Biochemist: The target is a bacterial acyl-CoA thioesterase: MLMAVHRFAYRIPLYETDMGQAVYHGNYFHFFELAREACLREIGFPYPRLVAQKLHLAIVEAHCCYRQSLTYNEEIEIISTILQIKSRSLKFRQQLVKSASGQLATDIHLTMVCINADGKPVALPPEFRAQLEAWQGQAELP

The starting minibinder is: PLELELRTEDDEEVVEIPAGQLYRIRLDGDRTVYVYYERNSKNEFEVYIRVTDPKYVEFYARLS

Here is the predicted structure of the unmutated complex.
Amino acid sequence: MLMAVHRFAYRIPLYETDMGQAVYHGNYFHFFELAREACLREIGFPYPRLVAQKLHLAIVEAHCCYRQSLTYNEEIEIISTILQIKSRSLKFRQQLVKSASGQLATDIHLTMVCINADGKPVALPPEFRAQLEAWQGQAELP
Amino acid sequence: PLELELRTEDDEEVVEIPAGQLYRIRLDGDRTVYVYYERNSKNEFEVYIRVTDPKYVEFYARLS
């Protein structure tokens, strides 16, 4: 089955590494966040539109599988898909691959809930949900 | 061991997570973060995180 995917290219800068070697490094959520923001921008609902409505997507569940470490100056690609869209939440899968080898370095599943300024769950804005569903539906065409 | 940094609207906390058990971190108010961390049969690290209250929380994970 075809899934709508977004691809985000990134090169690991020195400041993201601890020692410039194959040192395990905790900034992976930062990389995934950059990829998600690029994804939302490209599908037509950039994240700042949520912020302007005083809304945020908060991570409530994460499953991270770290297969290989990353090093300075490596080129990576983050492949993002939306597995599920609910009234107040959505689930992302993001796969970080090393561009040179095509090998999967990190695989993450995220459940995110839309929250207001008080931190309370609220419905995804209708325009936002419609854009996500339209994008997701494009991959289902032959 | 997994070192997990949590940032909330008011505070910043770093916790070391032991492998192979469900670990519970109490934040301000009634918020709880559940973490399970293990190394699988392929020598890959698997980390599961769940938050009971979706108020703003950021995570940074460091494996050593």
């Amino acid at each position: 089955m075809l899934m709508a995917v977004h691809r985000f290219a990134y090169r690991i800068p020195l400041y993201e590494t601890d020692m410039g070697q194959a040192v395990y490094h905790g900034n992976y959520f930062h990389f995934f966040e950059l990829a998600r923001e690029a994804c939302l921008r490209e599908i037509g609902f950039p994240y700042p539109r949520l912020v302007a409505q005083k809304l945020h997507l908060a991570i409530v569940e994460a499953h991270c599988c770290y297969r290989q470490s990353l090093t300075y100056n490596e080129e990576i690609e983050i492949i993002s898909t939306i597995l599920q869209i609910k009234s107040r939440s959505l689930k992302f899968r993001q796969q970080l691959v090393k561009s040179a080898s095509g090998q999967l370095a990190t695989d993450i599943h995220l459940t995110m809930v839309c929250i207001n300024a008080d931190g309370k769950p609220v419905a995804l804005p209708p325009e936002f949900r419609a854009q996500l569903e339209a994008w997701q539906g494009q991959a289902e065409l032959p | 061991p997994l070192e997990l940094e949590l940032r909330t609207e008011d505070d910043e906390e770093v916790v070391e997570i032991p492998a192979g058990q469900l670990y519970r971190i109490r934040l301000d108010g009634d918020r709880t973060v559940y973490v399970y961390y293990e190394r699988n049969s392929k020598n890959e690290f698997e980390v599961y995180i769940r938050v009971t209250d979706p108020k703003y929380v950021e995570f940074y994970a460091r494996l050593s």

Structural biologist: All structures and outcomes here are computed, so gains and losses reflect predictions rather than measured affinities.

Biochemist: The first mutant changes binder phenylalanine 59 to leucine and alanine 61 to isoleucine. What happens?

Structural biologist: Predicted affinity is essentially unchanged, so the starting design remains our reference, the best so far. Both positions lie in the binder's sixth strand, but neither design can be placed reliably on the target, leaving no contacts to interpret.

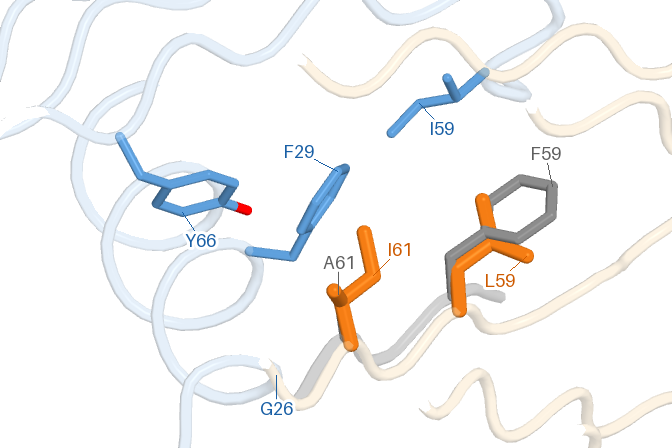
Phenylalanine 59 to leucine and alanine 61 to isoleucine, with old side chains gray, new ones orange, and target Gly26, Phe29, Ile59 and Tyr66 blue. Only one of the repeated predictions is pictured each time, with dashes for its possible hydrogen bonds; only those that persist from model to model count as bonds in the text.

Biochemist: What about aspartate 53 to arginine with alanine 61 to isoleucine?

Structural biologist: That gives a predicted gain and becomes the reference. A credible pose emerges, with binder Ile61 making a backbone hydrogen bond to target Gly26 and resting against target Phe29 and Tyr66. The larger hydrophobic side chain plausibly suits those rings. Binder Arg53, in a loop, has no stable contact, yet Ile61 brings no gain alongside Leu59, so neither mutation earns sole credit.

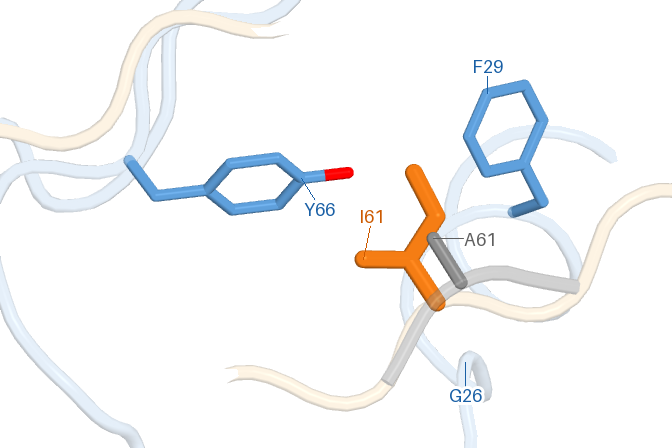
Alanine 61 to isoleucine, with target Gly26, Phe29 and Tyr66.

Biochemist: And valine 47 to tyrosine, proline 54 to arginine and phenylalanine 59 to serine?

Structural biologist: Predicted affinity falls sharply, and the pose becomes uncertain. In the reference, binder Val47 pairs with the backbone of target Cys64 and touches Tyr66. Binder Pro54 nestles among target Val60, Val113, Ile115 and Pro121, while binder Phe59 meets target Phe29 and Ile59. Bulk or polarity probably disrupts these largely nonpolar contacts, though the individual effects are inseparable.

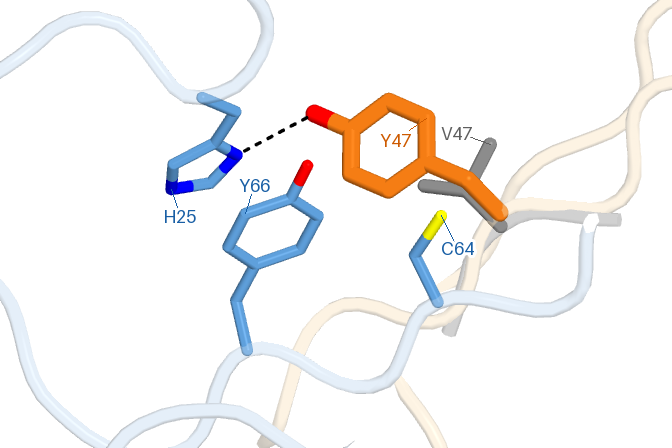
Valine 47 to tyrosine, with target His25, Cys64 and Tyr66.

Biochemist: How do glutamate 46 to serine and tyrosine 60 to phenylalanine fare?

Structural biologist: Predicted affinity rises, and both are kept. Binder residue 46 still lies against target Cys65, and binder residue 60 against target Gly26. Some contacts disappear, including a salt bridge from binder Glu44 to target Arg67, so the contacts don't explain the gain.

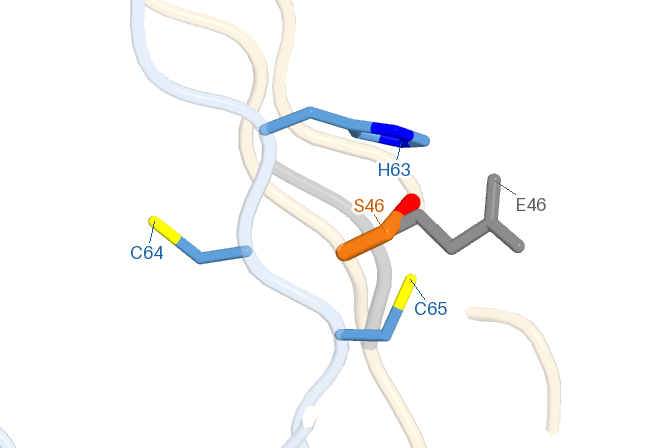
Glutamate 46 to serine, with target His63, Cys64 and Cys65.

Biochemist: Next come tyrosine 48 to threonine, valine 51 to phenylalanine and phenylalanine 59 to isoleucine.

Structural biologist: A predicted gain makes this the reference. In the binder's fifth strand, Thr48 hydrogen-bonds to target His63, replacing tyrosine's contacts with Glu61 and His63. Binder Phe51 keeps the backbone bond and packing with target Val60 and also reaches target Ile59. Binder Ile59 retains only target Phe29. The new ring may cover nonpolar surface that the old one vacates.

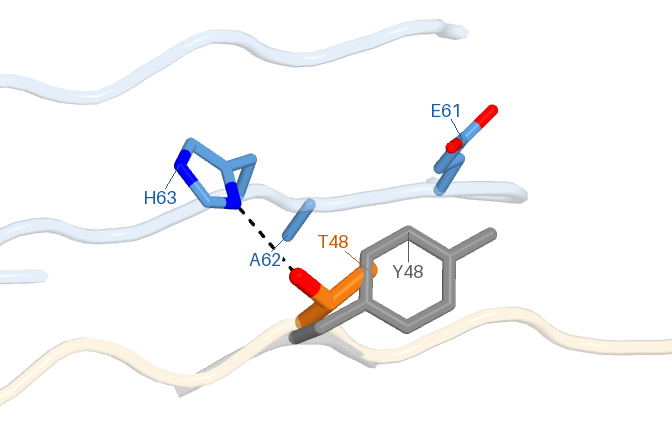
Tyrosine 48 to threonine, with target Glu61, Ala62 and His63.

Biochemist: What follows from glutamate 44 to lysine, isoleucine 49 to phenylalanine and glutamate 58 to isoleucine?

Structural biologist: A large predicted loss. Binder Lys44 stays against target Arg67, bringing like charges together. Binder Phe49 keeps its backbone bond to target Ala62 but adds a bulky ring against Ala62 and Cys64, and binder residue 58 loses a faint contact with target His30. Repulsion or crowding could be responsible.

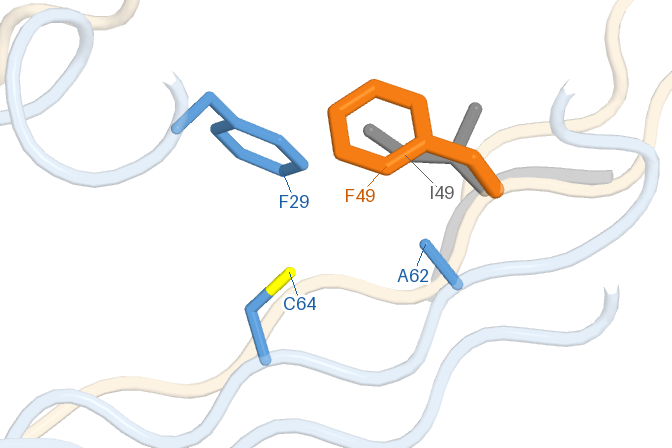
Isoleucine 49 to phenylalanine, with target Phe29, Ala62 and Cys64.

Biochemist: And glutamate 44 to aspartate with arginine 50 to isoleucine?

Structural biologist: Predicted affinity holds level, and the reference stays. The shorter binder Asp44 only grazes target Tyr66 and Arg67. Binder Ile50 replaces a salt bridge to target Glu61 with simple packing, while binder Tyr56 gains a hydrogen bond to target Glu33, which may compensate.

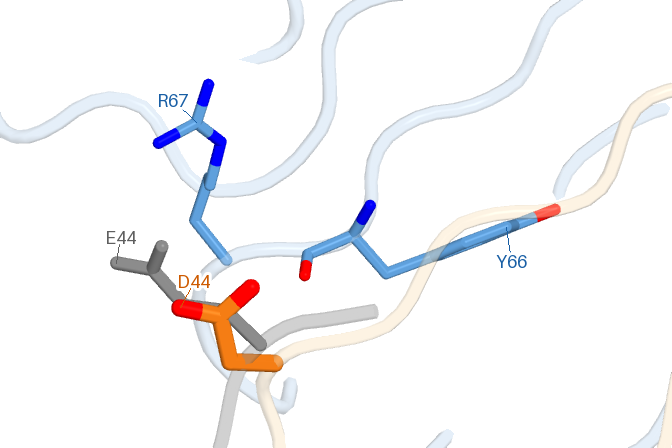
Glutamate 44 to aspartate, with target Tyr66 and Arg67.

Biochemist: What does binder isoleucine 59 to leucine do alone?

Structural biologist: Predicted affinity falls. Either isomer touches target Phe29, but binder Pro54 loses contact with target Val113. Moving the side chain's branch point may shift how the neighboring loop sits.

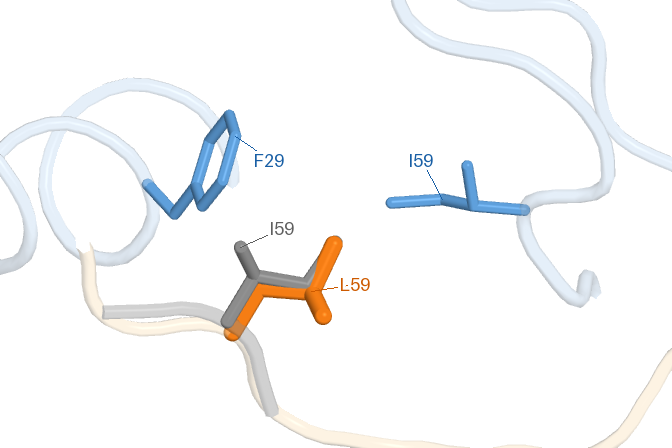
Binder isoleucine 59 to leucine, with target Phe29 and Ile59.

Biochemist: How about phenylalanine 60 to tyrosine and isoleucine 61 to phenylalanine?

Structural biologist: This mutant shows a predicted loss. Binder Tyr60 adds a hydrogen bond to target His30, which phenylalanine already touches. Binder Phe61 extends beyond target Tyr66 to His25 and Phe29, with a backbone bond to Gly26. The added contacts don't account for the loss, though burying a hydroxyl or fitting a larger ring may carry a cost.

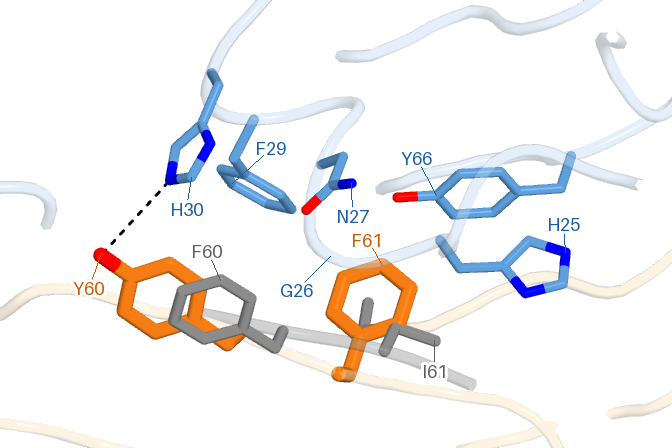
Isoleucine 61 to phenylalanine and phenylalanine 60 to tyrosine, with target His25, Gly26, Asn27, Phe29, His30 and Tyr66.

Biochemist: Then threonine 48 to tyrosine, isoleucine 61 to valine and serine 64 to arginine?

Structural biologist: There is no appreciable predicted change, so none is kept. Binder Tyr48 hydrogen-bonds to target Glu61 instead of His63 and lies against both. Binder Val61 touches target His25 rather than Tyr66 and bonds to the Gly26 backbone. Binder residue 64 has no lasting contact either way. These exchanges may balance out.

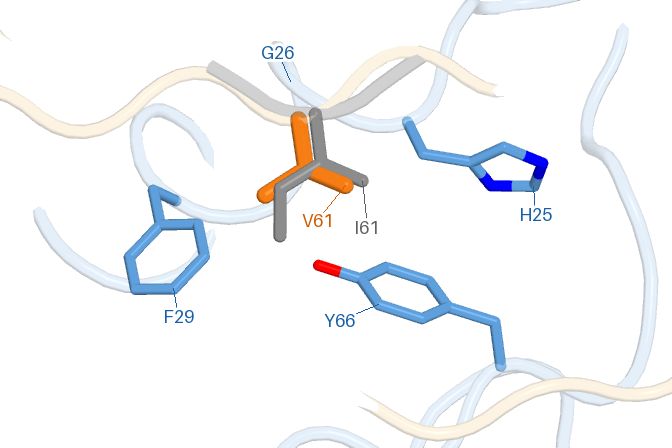
Isoleucine 61 to valine, with target His25, Gly26, Phe29 and Tyr66.

Biochemist: What happens with tyrosine 56 to proline?

Structural biologist: Predicted affinity rises, and Pro56 joins the reference. In this binder loop, tyrosine only brushes target Ala58 and Ile115, whereas proline settles against Ile115. Its compact nonpolar ring probably suits that surface, and it may also stiffen the loop.

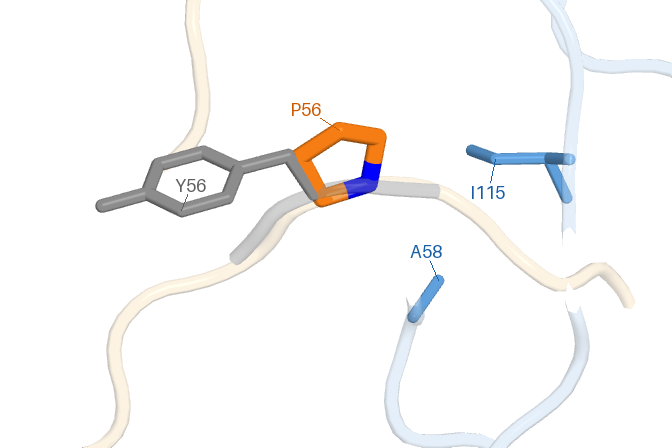
Tyrosine 56 to proline, with target Ala58 and Ile115.

Biochemist: And isoleucine 49 to leucine?

Structural biologist: The prediction is about the same, so isoleucine stays. Both binder residues make the backbone hydrogen bond to target Ala62, an interaction that needs no particular side-chain branching.

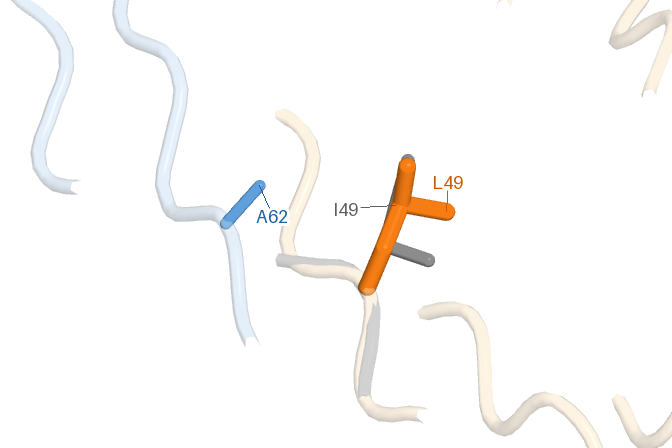
Isoleucine 49 to leucine, with target Ala62.

Biochemist: Suppose isoleucine 49 to leucine comes with aspartate 11 to arginine and asparagine 40 to arginine.

Structural biologist: The result is a predicted gain, and all three carry forward. Binder Leu49 keeps the backbone bond and now also rests against target Ala62. Binder positions 11, in a loop, and 40, in the fourth strand, have no persistent target contact before or after. Since leucine alone is neutral, the arginines probably contribute, perhaps through charge or the binder's fold, but the contacts don't show how.

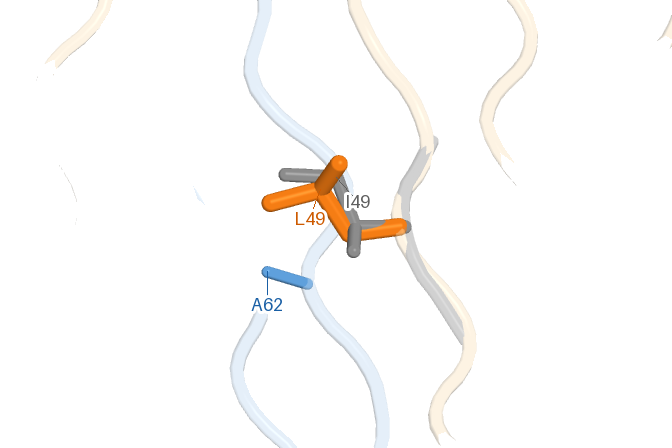
Isoleucine 49 to leucine in the triple mutant, with target Ala62.

Biochemist: What about asparagine 43 to histidine?

Structural biologist: Predicted affinity hardly moves, and the reference stands. Either side chain in this binder loop only skims target Tyr66, Arg67 and Gln68, suggesting a peripheral position.

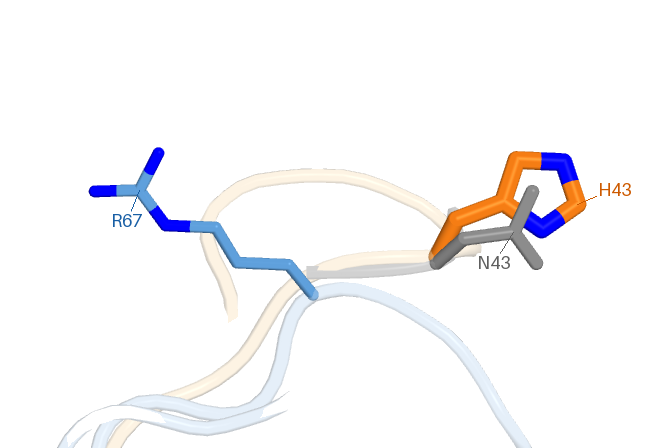
Asparagine 43 to histidine, with target Arg67.

Biochemist: And asparagine 43 to histidine together with glutamate 44 to aspartate and lysine 55 to valine?

Structural biologist: That combination brings a predicted loss. Binder His43 now meets target Ser69, and binder Asp44 forms a salt bridge with target Arg67, where glutamate simply packs. Binder residue 55 remains at the fringe of target Ala58 and Ile59. Nothing in those contacts explains the decline.

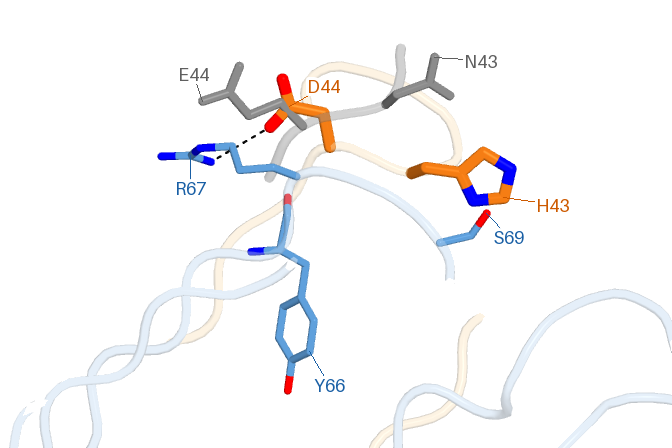
Asparagine 43 to histidine and glutamate 44 to aspartate, with target Tyr66, Arg67 and Ser69.

Biochemist: What does lysine 55 to valine do by itself?

Structural biologist: Predicted affinity falls, so this mutation may also underlie the preceding loss. Both residues make only glancing contact with target Ala58 and Ile59, but binder Ile61 loses its contact with target Phe29. The branched valine may suit the loop's shape poorly, or the lost positive charge may matter.

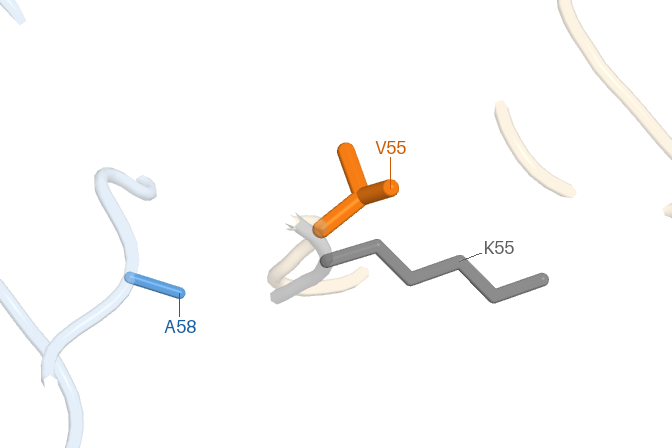
Lysine 55 to valine, with target Ala58.

Biochemist: Which design comes out best overall?

Structural biologist: The current reference, a large predicted gain over the start: PLELELRTEDREEVVEIPAGQLYRIRLDGDRTVYVYYERRSKNEFSVTLRFTRPKPVEIFIRLS

It carries Arg11, Arg40, Ser46, Thr48, Leu49, Phe51, Arg53, Pro56, Ile59, Phe60 and Ile61, and its interface is confidently modelled.

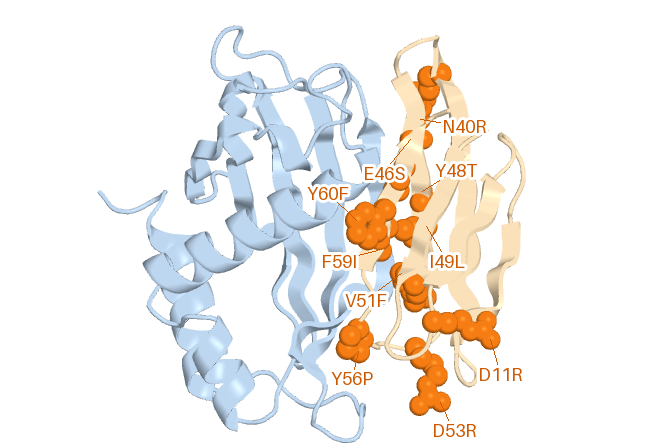
The final complex, with the target pale blue, the binder pale orange and side chains that differ from the start as orange spheres.

Biochemist: So what does this target want from a binder?

Structural biologist: The predictions favor a strand that pairs with the target's own, with backbone hydrogen bonds from binder Phe45, Val47, Leu49 and Phe51 to target Tyr66, Cys64, Ala62 and Val60, respectively. Between those hydrophobic residues, binder Thr48 and Arg50 offer polar partners to target His63 and Glu61, though both seem replaceable.

They also favor nonpolar packing beside that strand. Compact prolines at binder positions 54 and 56 suit the patch around target Ile115. Isoleucines at binder positions 59 and 61 suit the aromatic surface of target Phe29 and Tyr66, with binder Phe60 over target Gly26.

The predictions argue against leucine at binder position 59 and valine in place of binder Lys55. Less certainly, because these mutations come in groups, they disfavor large rings at binder positions 47, 49 and 61, polar replacements at 54 and 59, and a positive charge at 44 facing target Arg67.